# Fitting a minibinder to a spider mite gem-associated protein

A surface that mixes hydrophobic side chains with charged and polar groups poses a chemical problem: a binder has to cover the greasy parts while compensating every polar group that it takes away from water. The site considered here, on the gem-associated protein 6-like of Tetranychidae, was such a surface, built largely from β-strands.

The target sequence: MEVIKGDKLRESENNLKLCGKLVGKRVVITTDVGFKCAGLVKAIDPLSGTIVLLHCDEADPSKVTDIRIITGHSIEEVNIEADQNSNQLVADILKEKEFDENELQDRKEKLIDWFKKNRIPIVEKENKDLVVASVITIKPPYRKDDCSSSNVMVIRRIQDLMSKMPNSEYVTE

The starting design, a minibinder of 76 residues: NRPPKYVFKIRRIGKNTFELEVLSKKSKVKSVTLNVYKRGGILFVVAIIPLKKMISVAEAFEALREALEKLERFLN

Modelled complex:
Amino acid sequence: MEVIKGDKLRESENNLKLCGKLVGKRVVITTDVGFKCAGLVKAIDPLSGTIVLLHCDEADPSKVTDIRIITGHSIEEVNIEADQNSNQLVADILKEKEFDENELQDRKEKLIDWFKKNRIPIVEKENKDLVVASVITIKPPYRKDDCSSSNVMVIRRIQDLMSKMPNSEYVTE
Amino acid sequence: NRPPKYVFKIRRIGKNTFELEVLSKKSKVKSVTLNVYKRGGILFVVAIIPLKKMISVAEAFEALREALEKLERFLN
């Protein structure tokens, strides 16, 4: 069990070393008012020591309930947990949940309109997946990398078509 | 002629708890809960963001920055 004091976390000389040590680790953060937050460190601002924490329920450390941003000056100490066994599952789950519902709806509507304009069949399923040409599934958050099919050649053609959308995030990256 | 895409509103919802609402013309799109404690003239802030409302780390820091600006005005 390792403890890092908030003062040390906020020192500029130590910031990069401590960020590399903490990101991706399960921790318990104690604030100056005694409040504790447990979870997986997603990101740290090296200038202020502010931590973005994937907050996990004490009863089930594999379940992320919310995202907490704890300002660096609020941190009294960070306790690195000895058991790091559930980290990958938490990261995988949150990857699916990182997008705003409004943004997801907008992306979905733009894709549907674009494929209809190009006369390619597209259907939304109850689980919010988009099925294109009956053979390609595009899962939320509907990025080019979220396309899957048993036919790899068709995936590339659909990804190319997505890149041709005007005023879209798919054009450059 | 180009209105802001989002409007930010803050309101107190408890003794040390505030809500930062992110609104578009069509609907409320984000809600951030802020636990705020003031001690020695310093604000100690924990922002709590539901999973469905968070898109990226960059947006998390932007939401915090907006929240801190609004809280300073609201508490003064």

All structures and binding effects described here were computed, and none was measured. Each variant was made from the best design so far, called the reference, and compared with it.

## The binder's fourth strand and adjoining loop

Scoring L43F+S56A suggested poorer binding to the target. The first replacement put an aromatic ring on the binder's fourth strand, and the second removed a hydroxyl from the following loop. Neither the starting design nor this variant could be placed reliably on the target, so no contact explained the loss. The starting design remained the reference.

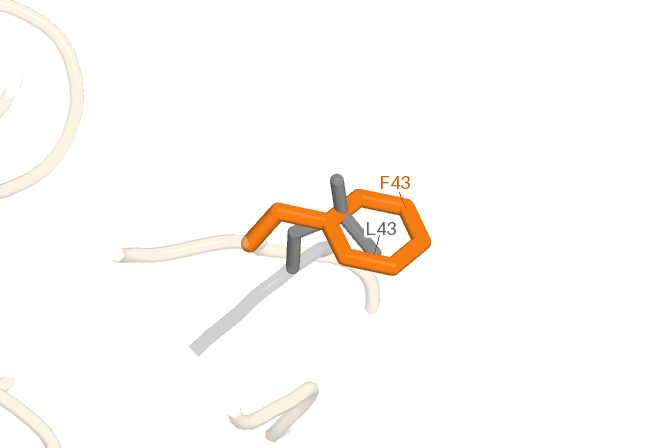
The binder's L43F replacement, with no target residue near enough to draw; close-ups show the old side chain in gray, the new one in orange and target residues in blue. In every panel, a dashed line is a polar contact in that particular model; some don't hold up in repeat predictions, and the text doesn't count them.

K52I was a predicted loss for binding. It exchanged a flexible, positively charged side chain in the binder's loop for a branched hydrophobic one. Such an exchange generally pays only if the new group is buried, but the binding position remained uncertain, leaving that explanation untested.

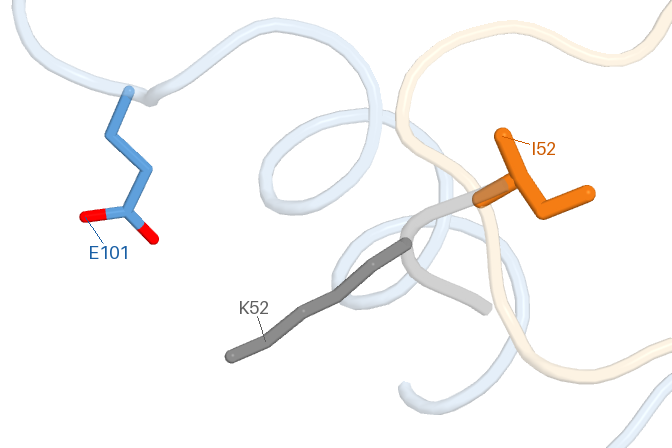
The binder's K52I replacement, with target residue E101.

The binder with V45A was expected to bind less avidly than the reference. Alanine is smaller than valine and less inclined to form β-structure, so it may have weakened the fourth strand in this background. Without a dependable model of either complex, that was only a guess.

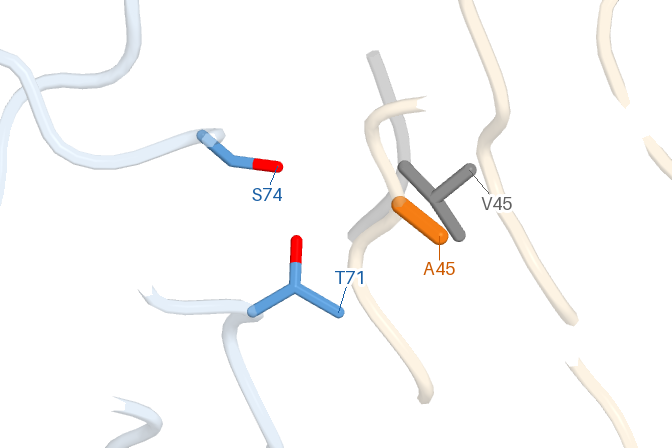
The binder's V45A replacement, with target residues T71 and S74.

The computed verdict on L51N was that binding worsened. At the end of the binder's fourth strand, a polar amide replaced a hydrocarbon of similar size. Asparagine is costlier to bury than leucine, although no trustworthy contacts were available to show whether burial mattered here.

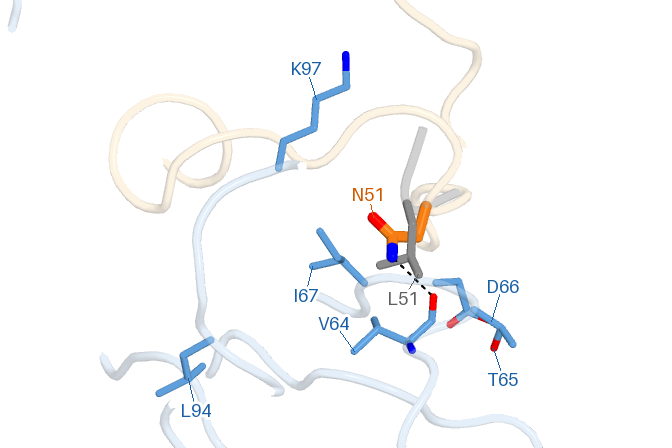
The binder's L51N replacement, with target residues V64, T65, D66, I67, L94 and K97.

## The binder's loop and helix

What K52D+L64N did to this binder was lower its predicted affinity. The pair reversed a loop charge and made a hydrophobic helix position polar, and the docking remained unresolved. Both variants lacking the binder's K52 had now fared worse, but here the loss of leucine could equally have been responsible.

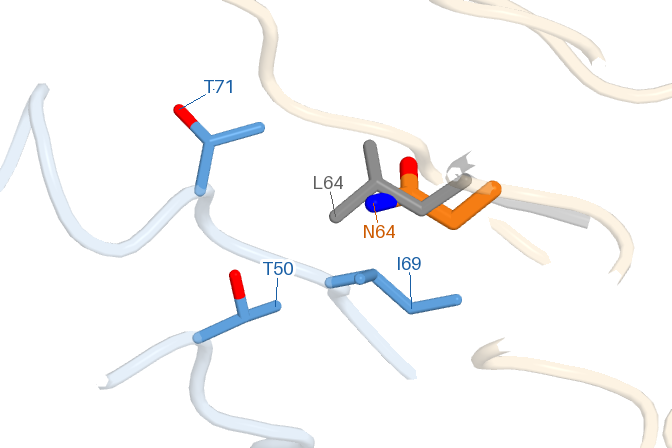
The binder's L64N replacement, with target residues T50, I69 and T71.

Evaluating M54Q+I55V pointed to weaker predicted binding. Both replacements made the binder's loop less hydrophobic, one by introducing an amide and the other by removing a carbon. Less nonpolar surface to bury was a plausible cause, though neither complex was defined well enough to tell. The starting design was still the reference.

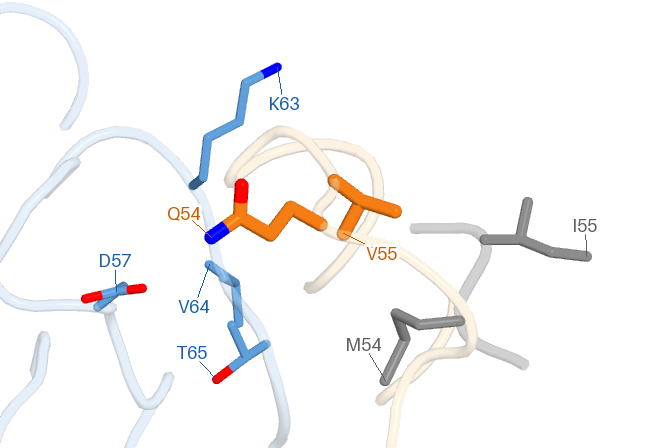
The binder's M54Q+I55V replacements, with target residues D57, K63, V64 and T65.

## The binder's wider sheet and amino terminus

K30E+V36A was a large predicted gain for binding. For the first time the binder took up a well-defined position on the target, yet neither new residue, both in its third strand, made a persistent contact there. Their contacts therefore did not explain the gain. The charge reversal or the smaller side chain may have acted indirectly, perhaps through the binder's own fold, but the two were never tested separately. Both were carried forward in the new reference.

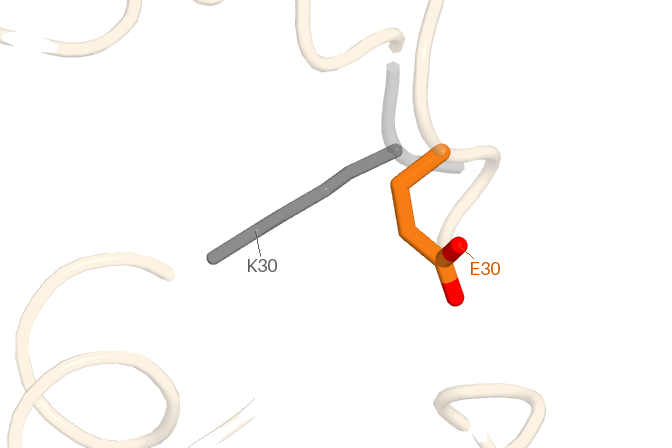
The binder's K30E replacement, with no target residue near enough to draw.

With R11K, the binder was expected to bind about as avidly as the reference. This first-strand position kept its positive charge and had no lasting contact with the target before or after, consistent with the neutral result. The replacement was not kept.

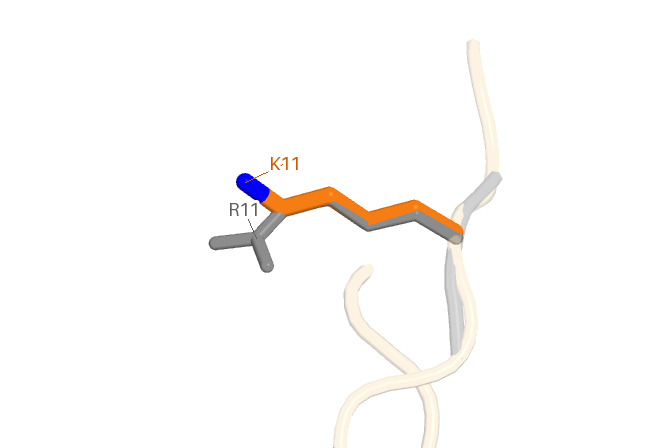
The binder's R11K replacement, with no target residue within drawing range.

For K9N+K28R, the verdict was that modelled binding worsened greatly. Neither binder lysine, one in the first strand and one in a loop, had consistently touched the target, yet the variant could no longer be docked with confidence. No direct contact accounted for this. Asparagine's low preference for strands offered one possible explanation, but its effect was not isolated.

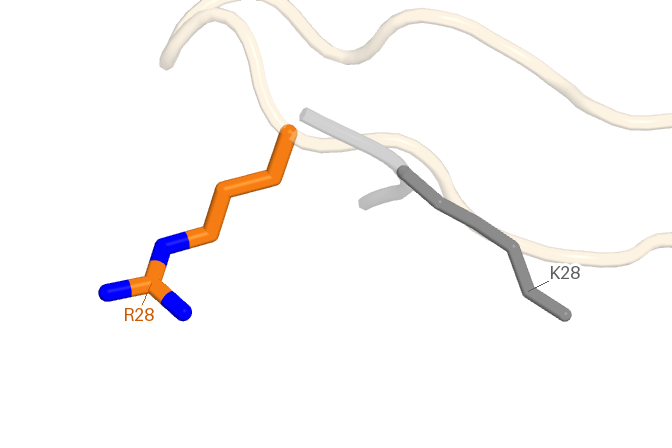
The binder's K28R replacement, with no target residue close enough to show.

The effect of R2Y+A58H was to lower the computed affinity. Tyrosine replaced a charged residue near the binder's amino terminus, and histidine replaced a small, helix-favoring alanine. Neither position engaged the target steadily in either design, so the cause was unclear; a less stable binder helix was one possibility.

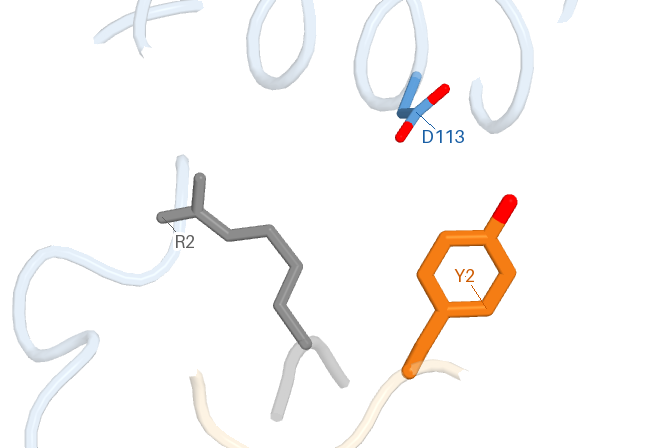
The binder's R2Y replacement, with target residue D113.

Scoring R2E+R39Y suggested far poorer binding. In the reference, the binder's R2 had no regular partner on the target, whereas its third-strand R39 formed a salt bridge with target D32. Tyrosine cannot supply that positive charge, and the variant had no reliable binding position. Loss of the ion pair was a reasonable explanation, although the charge reversal at position 2 may have contributed. The reference still carried only K30E+V36A.

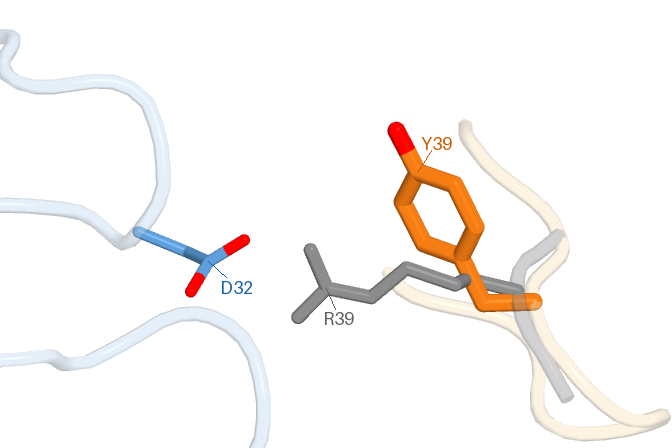
The binder's R39Y replacement, with target residue D32.

## The paired strands and their surroundings

I49F+A60P was a large loss for predicted binding. The binder's I49, in the fourth strand, had made a backbone hydrogen bond with target I67 and rested against target I69, which the binder's helical A60 also grazed. The variant lost this defined arrangement. Phenylalanine may have crowded the junction, while proline, lacking an amide hydrogen, may have disrupted the helix. Either could have been enough.

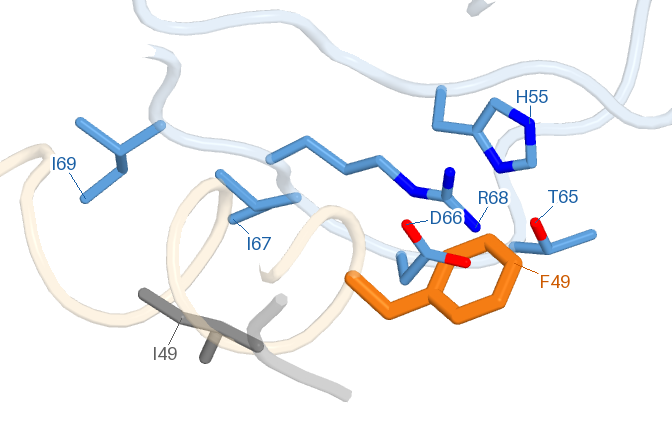
The binder's I49F replacement, with target residues H55, T65, D66, I67, R68 and I69.

The binder with P50K was predicted to bind far more avidly than the reference. The fourth-strand proline had made no steady contact, and the lysine only brushed target T65 and D66. The more telling changes occurred nearby as the binder shifted. Its L51 gave up packing against target V64 and gained a backbone hydrogen bond with target T65, while its M54 settled against target L54 and V64.

Proline restricts backbone geometry and often interrupts a strand. Its removal probably let the pairing between the two proteins extend, which fitted the contacts better than a strong attraction to lysine did. P50K was carried forward in the new reference.

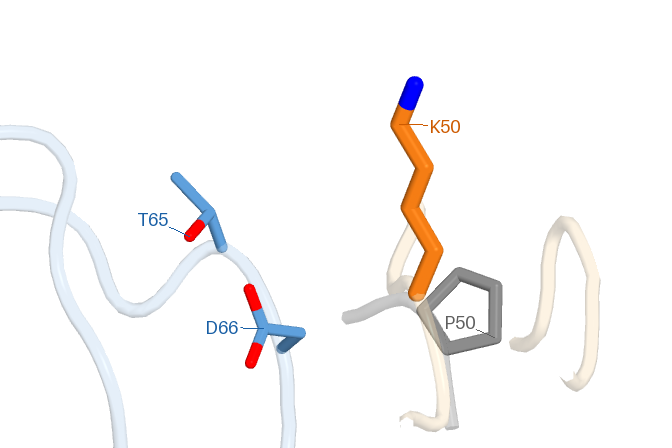
The binder's P50K replacement, with target residues T65 and D66.

The verdict on V45A, made in this new reference, was that predicted binding held about steady. The binder's valine had packed against target T71, with hydrogen bonds from its backbone to target T71 and S74. Alanine kept the backbone pairing with T71, lost the bond to S74 and packed against target V33 instead.

Around it, the binder's F44 gained packing against target I69 and T71 and a backbone hydrogen bond to T71. Meanwhile, binder Y37 lost its contacts with target D32 and V33, and binder I42 lost its contact with target H73. These changes apparently balanced, and the replacement was not kept. Since V45A had been unfavorable in the starting design, its cost evidently depended on the rest of the sequence.

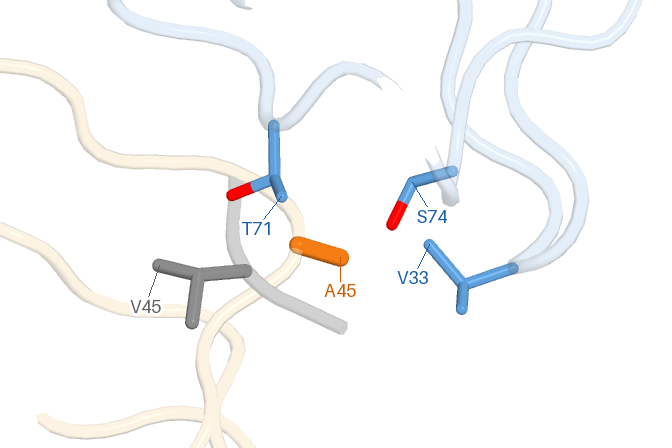
The binder's V45A replacement, with target residues V33, T71 and S74.

What R2P did was leave the computed affinity essentially unchanged. Neither arginine nor proline held a contact with the target from the binder's amino-terminal loop, where a backbone restriction presumably mattered little. The reference was retained.

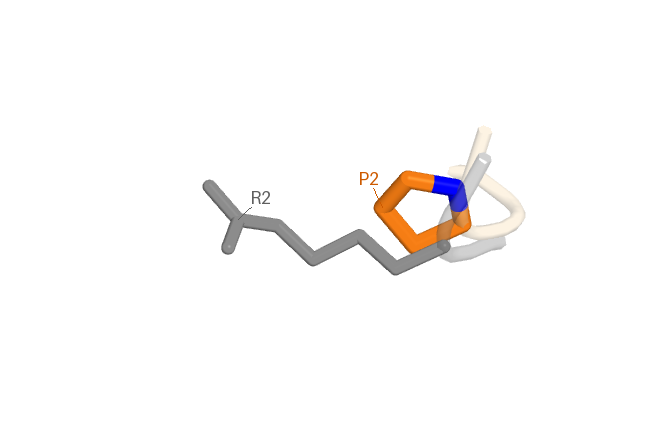
The binder's R2P replacement, with no target residue near enough to draw.

## The interface as a whole

The best design was K30E+V36A+P50K, which had a confidently modelled interface and was predicted to bind far better than the start.

Its sequence: NRPPKYVFKIRRIGKNTFELEVLSKKSKVESVTLNAYKRGGILFVVAIIKLKKMISVAEAFEALREALEKLERFLN

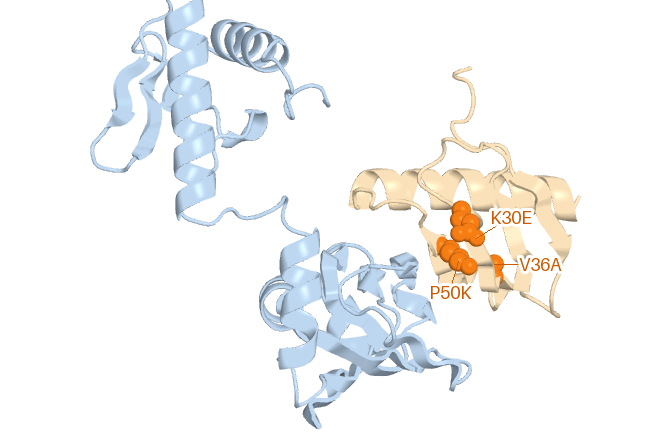
The final complex, with the target in pale blue, the binder in pale orange and the side chains of K30E+V36A+P50K as orange spheres.

The predictions favored a binder that offered the target an uninterrupted strand. Binder V45, A47, I49 and L51 paired backbone to backbone with target T71, I69, I67 and T65, respectively. Hydrophobic side chains suited this stretch: binder V46 lay against target T31, F35 and I70, and binder I48 against target D66 and R68. At one end, the binder's aromatic F44 met target D32, H73 and S74, and its Y37 hydrogen-bonded to target D32.

The favored design also supplied nonpolar side chains from its loop and helix. Binder M54 covered target L54 and V64, binder I55 and A60 met target I67, binder V57 and F61 reached target V52, and binder F61 and L64 rested on target I69.

The predictions supported keeping E30 and A36 together, retaining R39, and having lysine rather than proline at binder position 50. They argued against polar replacements at binder positions 51, 54 and 64, extra bulk at 49 and proline in the helix, although most of those warnings, like the case for R39, came from paired replacements. They also cautioned against treating positions outside the interface as free to change, since such replacements accompanied both a large gain and a large loss in predicted binding.